# A nanobody against a putative glutathione-dependent formaldehyde-activating enzyme

The surface this nanobody covers combines a loop-rich, acidic patch with a hydrophobic patch formed largely by strands. It belongs to a putative glutathione-dependent formaldehyde-activating enzyme from bacteria. All structures and binding outcomes here are computed, and none is confirmed by measurement.

Target sequence: MHRGSCLCGAVTFSIEAELTDPLACHCKQCRQQSGHFFAAIHAPKDAVTFACQDGLTWYRASDLAARGFCRECGSTLFWRADDGDGIAVALASLDRPTGVSLGRHVWVNGKGDYYDIADGLPQHEGFGE

Starting nanobody: QVQLVESGGALVQPGGSLRLSCAASGFTVSRGAVRWYRQAPGKEREWVATISGSDGYTAYEDSVKGRFTISRDDARNTVYLQMNSLKPEDTAVYYCAKVRAGPFGGEEYDSWGQGTQVTVSS

Backbone model:
């Protein structure tokens, strides 16, 4: 259904589910790892199938979740809680067309001071409802 | 539903050891995250150690690294805290808690235990 990869191709995957809740996360960890806000969708863990995962590496910035990236090219790809069956997937890693547009901004209380959010979408201090 | 029962607290001398147990019901310890916290009289509850996920990832607060070990027994659905080289500063009520990551960095606590008293006499 949807295909994606890191920049170099050492991580390639497909998602066989609807892409839900496209959002931008402005928290400090997301900004540090991705270089800006982390734009992502959610999918079931079981809906993600890898064609290649040679470069896939998981970094634990917390004791409850891991962040997936490519160790070869540095692409930020995933966020995954240890408890639960969902996974966040970087929108930038998906091939066009995605069929979605960003719908909201979350964790705006962690936003960098070097940019404004001017797209008129809902903004939440935390994750929101 | 979710219940956590701590046990194993006792009075010990400095340098001694204790093993605390956290018996869980209503969820499977290997599929979530369990943390130990402690609270000394007049102080805020502070994080001590975590065991998380099916791989059993562990993390520790700096002051207990090398002295405390968190582990679990999946067959008994129980989490343990082995405390060695105990100091008077370790005196506290110890609690276990079931925790999960909120989306993108929030934390949610599903349940807390009643606590077990550890006293290290100087």
């Amino acid at each position: 259904m949807h295909r994606g990869s890191c920049l170099c191709g050492a991580v390639t995957f497909s998602i066989e589910a609807e892409l839900t809740d496209p959002l931008a996360c402005h928290c400090k960890q997301c900004r540090q790892q991705s270089g800006h806000f982390f734009a992502a969708i959610h999918a079931p863990k079981d809906a993600v199938t890898f064609a290649c995962q040679d470069g896939l590496t998981w970094y634990r910035a917390s004791d409850l979740a891991a962040r997936g990236f490519c160790r070869e090219c540095g692409s930020t790809l995933f966020w995954r809680a240890d408890d639960g069956d969902g996974i966040a997937v970087a929108l930038a890693s998906l091939d066009r067309p995605t069929g979605v547009s960003l719908g909201r901004h979350v964790w705006v209380n962690g936003k960098g001071d070097y940019y404004d959010i001017a797209d008129g979408l809902p903004q939440h201090e935390g994750f929101g409802e | 539903q979710v219940q956590l029962v701590e046990s194993g607290g006792a009075l010990v001398q400095p340098g001694g050891s204790l093993r605390l147990s956290c018996a869980a019901s209503g969820f499977t310890v290997s599929r979530g995250a369990v943390r130990w916290y402690r609270q000394a009289p007049g102080k805020e509850r502070e994080w001590v150690a975590t065991i998380s996920g099916s791989d059993g990832y562990t993390a520790y607060e700096d002051s207990v690294k090398g002295r405390f070990t968190i582990s679990r027994d999946d067959a008994r659905n129980t989490v343990y805290l082995q405390m060695n080289s105990l100091k008077p500063e370790d005196t506290a009520v110890y609690y276990c808690a079931k925790v999960r990551a909120g989306p993108f960095g929030g934390e949610e606590y599903d349940s807390w235990g009643q606590g077990t008293q550890v006293t290290v006499s100087s």

Numbering runs sequentially along each chain, without an antibody scheme. Residues belong to the nanobody unless marked as the target's. Each variant is made from the parent, meaning the best design so far.

## CDR2 and its neighbors at the acidic patch

Q: Consider S52R with R100L. S52 hydrogen-bonds to the target's D82 and D63 backbone, while R100, in CDR3, rests against target D83. Does the pair raise, lower, or preserve predicted binding?

A: It lowers it. No reliable pose emerges. Losing serine's hydrogen bonds or the positive charge near target D83 could be responsible, but the two effects cannot be separated.

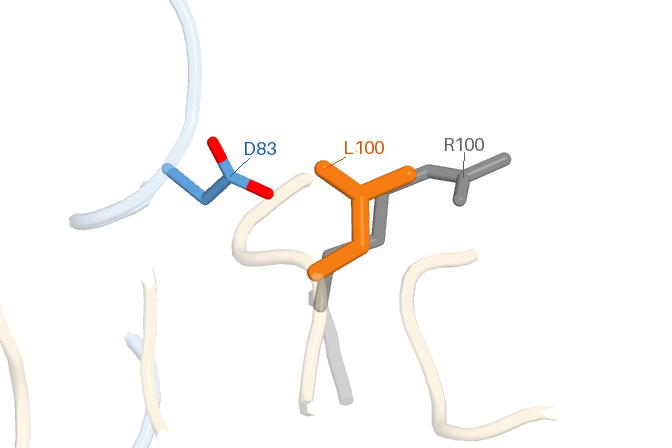
R100L is laid onto the parent's pose beside target D83, with the old side chain gray, the new one orange and the target blue. Each close-up shows one of several predicted models, with close polar atoms joined by dashes; the text follows the consensus of the predictions, so the two can differ.

Q: S54 and D55, in CDR2, have no steady contact with the target. What is the expected binding outcome of S54R with D55T?

A: Probably diminished binding. The variant's placement is uncertain, and the parent's contacts do not explain why.

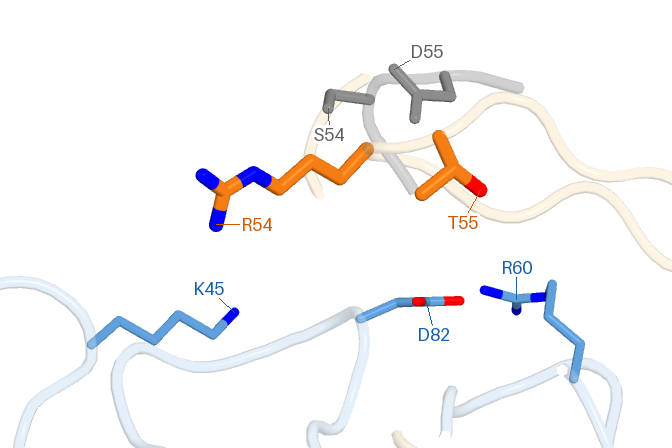
S54R and D55T are laid onto the parent's pose with target K45, R60 and D82.

Q: A33, in CDR1, grazes target L64. Would swapping the parent for the A33S variant improve predicted binding?

A: Yes, an improvement, and A33S is carried forward. Serine lightly touches target L64, D82 and D83, and its small hydroxyl may suit this polar edge. Target D83 also loses both a salt bridge with K98 and a close approach by the like-charged D110, so the cause may be indirect.

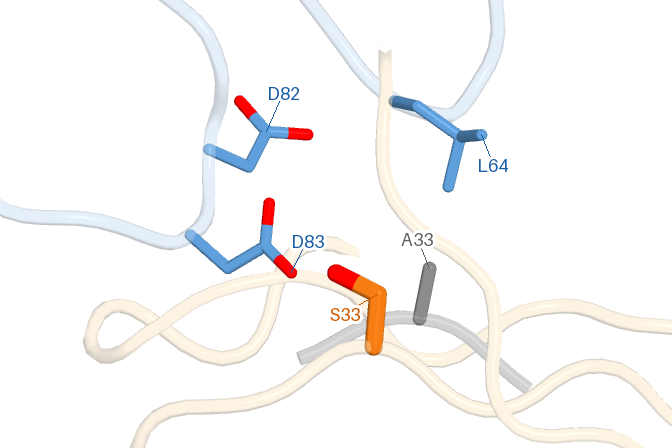
A33S is shown with target L64, D82 and D83.

Q: S52V replaces the CDR2 serine that hydrogen-bonds to target D63 and D82. Is this variant predicted to improve on the parent?

A: No, a large step backward. The complex cannot be modelled with confidence. Valine is branched and has no hydroxyl, which suggests that this site needs a small hydrogen-bonding side chain, as the variant containing S52R also hints.

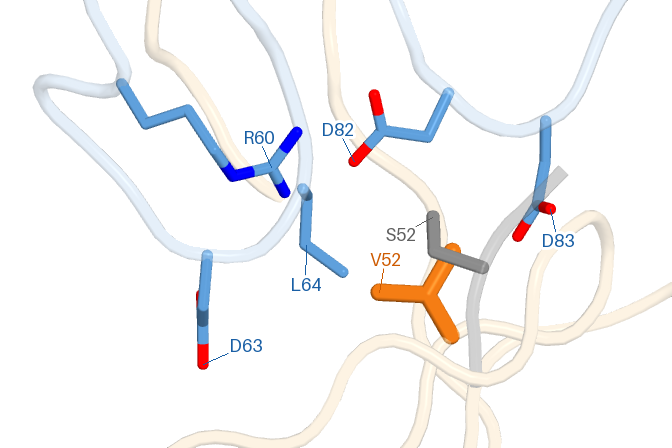
S52V is shown with target R60, D63, L64, D82 and D83.

## Contacts across the three loops

Q: Y57, in CDR2, lies against target R60 and D63, and R100 against target D83. Would the Y57W, R100K variant be preferred over the parent?

A: No, the parent is predicted to bind better. Tryptophan keeps tyrosine's partners, while lysine only brushes target L64 and D83. The looser contact or the larger ring could be to blame.

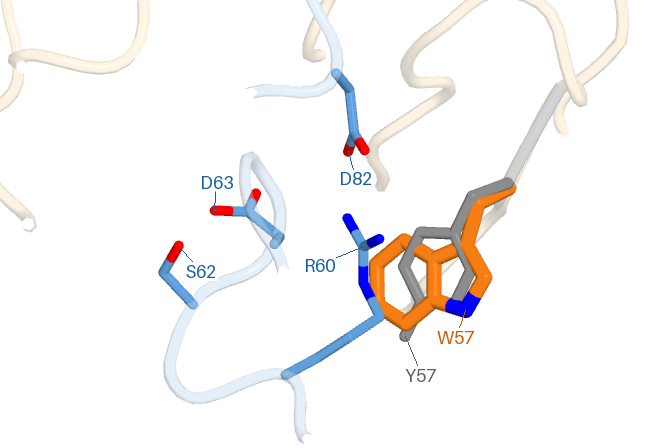
Y57W is shown with target R60, S62, D63 and D82.

Q: Consider Y57W with P103A. Y57 meets target R60 and D63, while P103, in CDR3, touches target F127 and makes a backbone hydrogen bond to target W107. Does predicted binding rise, fall, or hold?

A: It falls. Both new residues keep those contacts, which leaves the loss unexplained. Y57W appears in this setback and the previous one, making it a suspect, though neither variant isolates it.

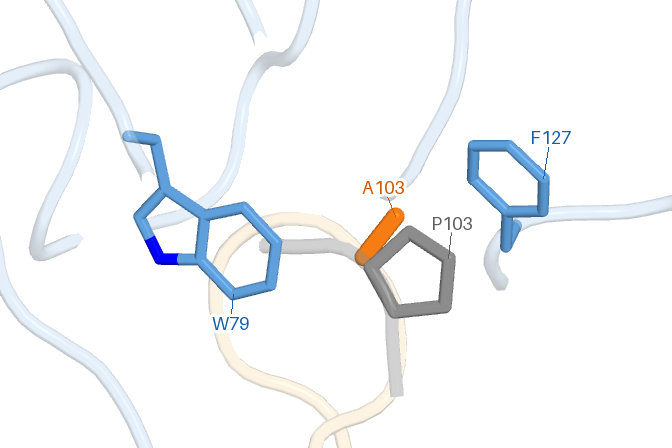
P103A is shown with target W79 and F127.

Q: G32, in CDR1, just reaches target D83. What is the expected binding outcome of G32R?

A: Probably greatly diminished binding. No dependable pose is found. Although arginine complements an acidic surface in charge, it may be too bulky for the space around glycine.

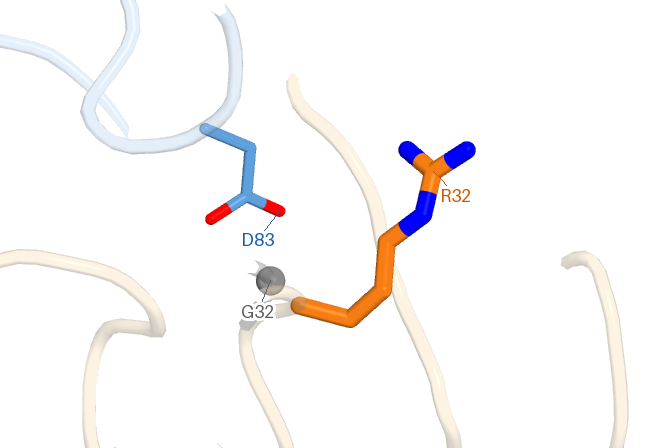
G32R is shown with target D83.

Q: Y57 leans on target R60 and D63, and P103 engages target W107 and F127. Would swapping the parent for the Y57R, P103F variant improve predicted binding?

A: No, a major setback. The binding geometry becomes uncertain. Arginine might repel target R60, or phenylalanine might disturb a turn shaped by proline.

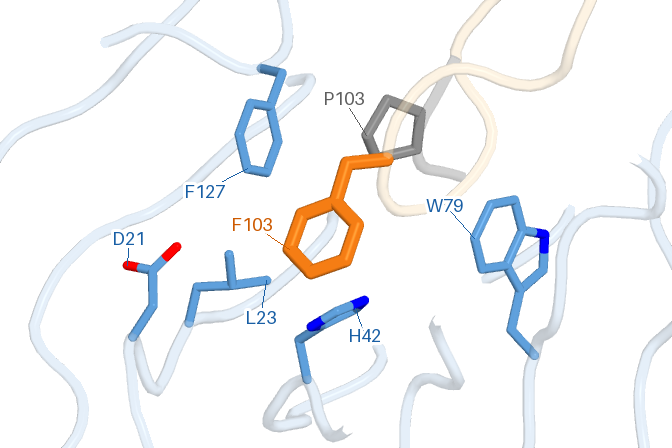
P103F is shown with target D21, L23, H42, W79 and F127.

## The rim of the acidic patch

Q: R31, in CDR1, makes glancing contact with target D83. Is the R31H variant predicted to improve on the parent?

A: No, roughly equal, so the parent stays. Histidine makes the same faint contact, suggesting that arginine's charge contributes little here.

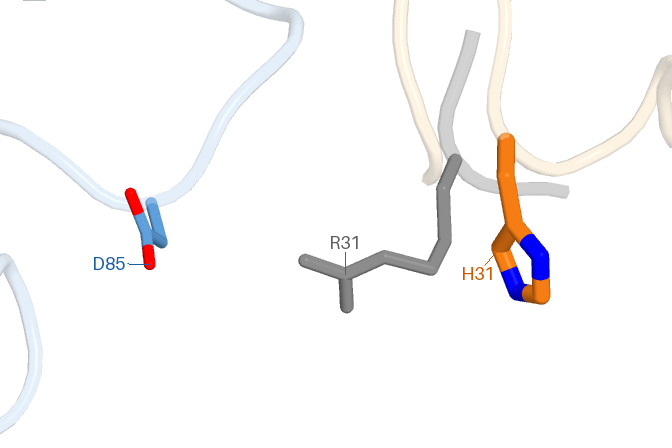
R31H is shown with target D85.

Q: D55, in CDR2, has no consistent target partner. Would the D55S variant be preferred over the parent?

A: No; neither is predicted to bind better, and D55 stays. The new serine grazes target D82. S54 gains a hydrogen bond to the backbone of target D82, while S52 loses its bond to that of target D63, and these shifts may cancel.

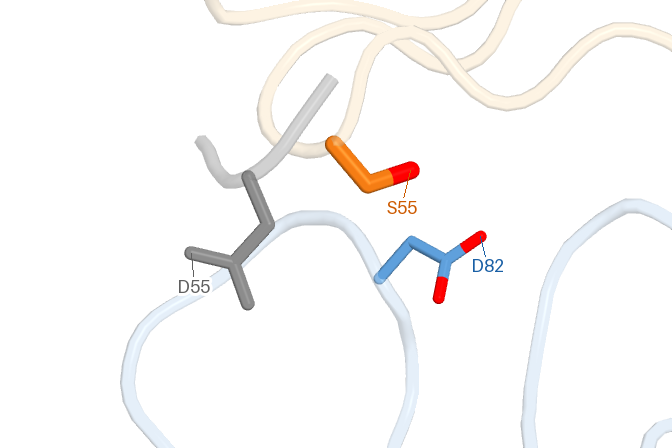
D55S is shown with target D82.

Q: Consider R31K with E107P. R31 brushes target D83, while E107, in CDR3, rests on target L64 close to the like-charged target D63. Does the pair raise, lower, or preserve predicted binding?

A: It raises it, and both changes are kept. K31 lightly touches target D82 and D83, P107 makes no lasting contact, and K98 regains its salt bridge with target D83. Relief of charge repulsion is a plausible reason, although neither change is tested alone.

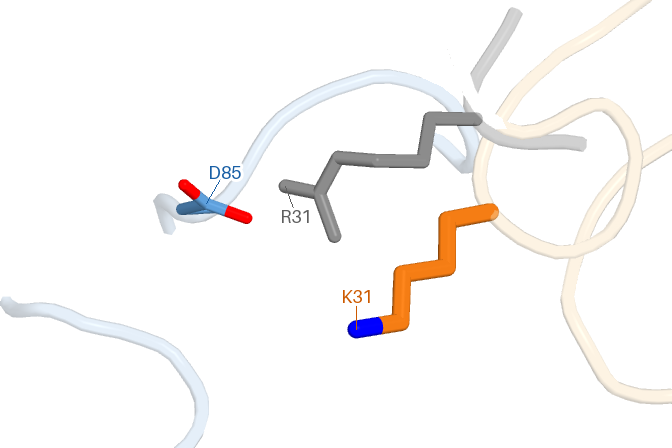
R31K is shown with target D85.

## CDR1 and the tip of CDR3

Q: S33 skims target L64, D82 and D83. What is the expected binding outcome of S33F?

A: Probably much weaker binding. The variant has no convincing placement on the target. A large nonpolar ring likely crowds a spot that accommodates alanine or serine.

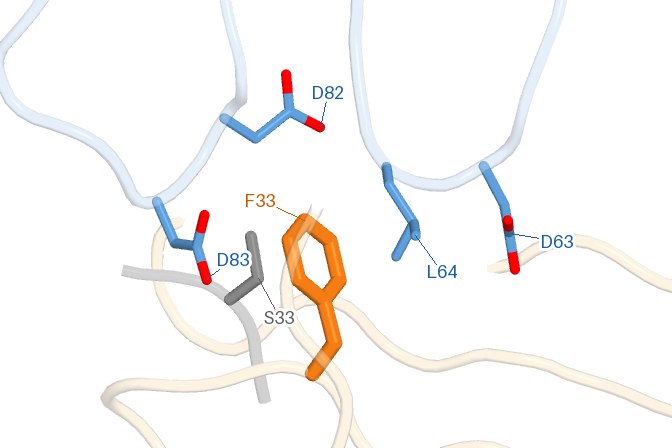
S33F is shown with target D63, L64, D82 and D83.

Q: G102, in CDR3, has only faint contact with target W79. Would swapping the parent for the G102I variant improve predicted binding?

A: Yes, an improvement, and this variant becomes the parent. Isoleucine settles against target W107, probably covering hydrophobic surface that glycine cannot reach.

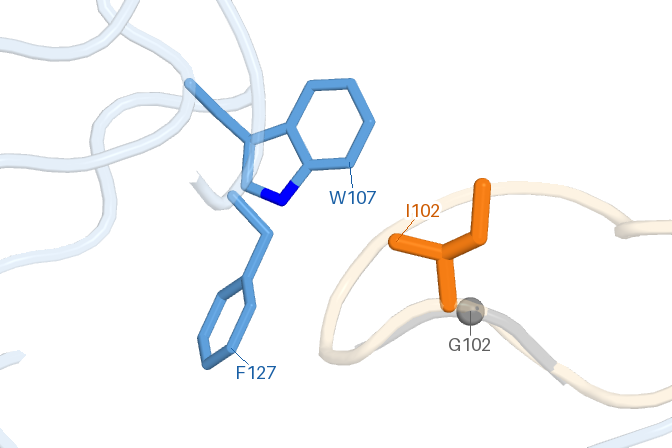
G102I is shown with target W107 and F127.

Q: G32 grazes target D83, and Y109, in CDR3, has no steady target contact. Is the G32S, Y109I variant predicted to improve on the parent?

A: Yes, and both changes are carried forward. S32 hydrogen-bonds to target D83, while I109 still lacks a regular partner. Serine may be small enough to fit where arginine does not, but an indirect contribution from Y109I cannot be excluded.

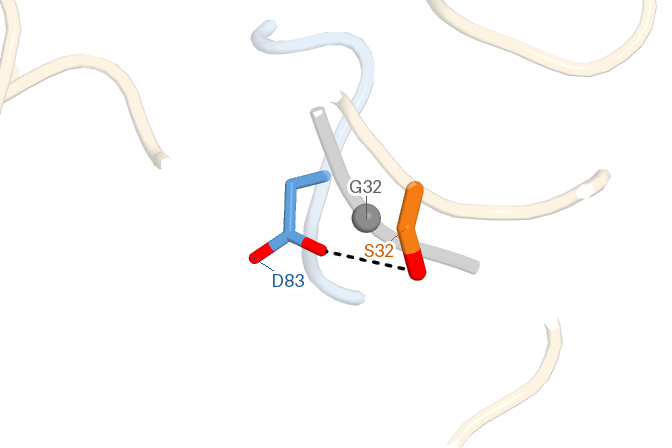
G32S is shown with target D83.

Q: S33 lightly meets target L64, D82 and D83, and P103 contacts target W107 and F127. Would the S33Y, P103Y variant be preferred over the parent?

A: No, the parent is predicted to bind far better. No trustworthy pose results. Either ring could cause crowding, in keeping with the earlier variants carrying phenylalanine at these positions.

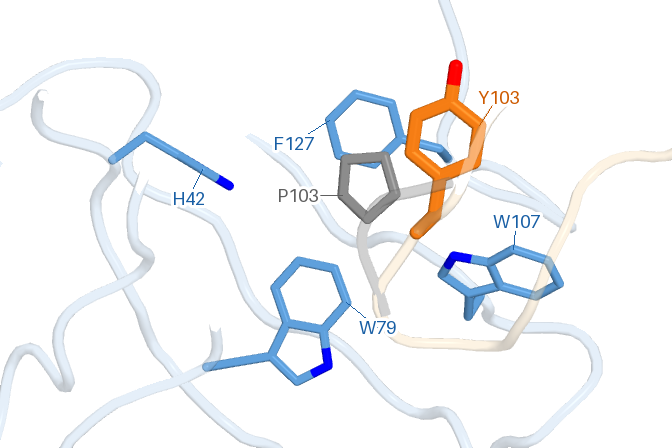
P103Y is shown with target H42, W79, W107 and F127.

## The whole interface

The best design carries R31K, G32S, A33S, G102I, E107P and Y109I. Its interface is modelled with confidence, and it is predicted to bind far better than the starting nanobody.

Final sequence: QVQLVESGGALVQPGGSLRLSCAASGFTVSKSSVRWYRQAPGKEREWVATISGSDGYTAYEDSVKGRFTISRDDARNTVYLQMNSLKPEDTAVYYCAKVRAIPFGGPEIDSWGQGTQVTVSS

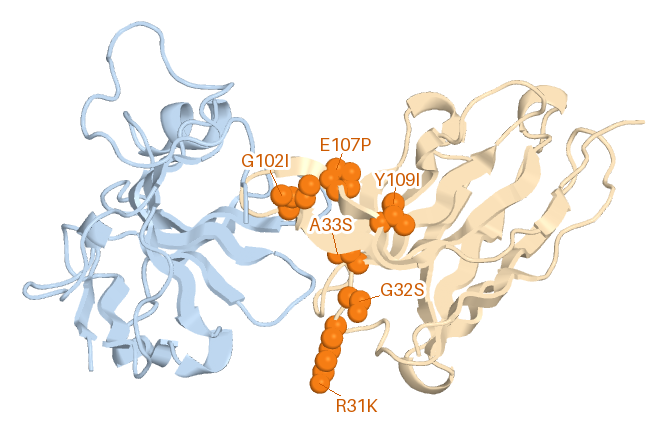
The final complex shows the target in pale blue and the nanobody in pale orange, with side chains that differ from the start as orange spheres.

At the acidic patch, the predictions favor small hydrogen-bond donors alongside well-placed positive charges. S32, T50 and S52 hydrogen-bond to the target's aspartates, while R35 and K98 form salt bridges with target D63 and D83, respectively. Serine also suits position 33. Y57 and R100 are worth retaining, though their replacements appear only in paired changes.

At the hydrophobic patch, the predictions favor a nonpolar CDR3 tip. V99 and A101 cover target L64, I102 meets target W107, and P103 adds a backbone hydrogen bond to that tryptophan. F104, which is never varied, nestles among target L23, C25, C30, F38, W79, A88 and F127.

The predictions argue against bulky side chains at nanobody positions 32 and 33, and against losing the hydroxyl at 52. With less certainty, since the evidence comes from paired changes, they also disfavor an aromatic ring at 103 and an acidic side chain at 107, near target D63.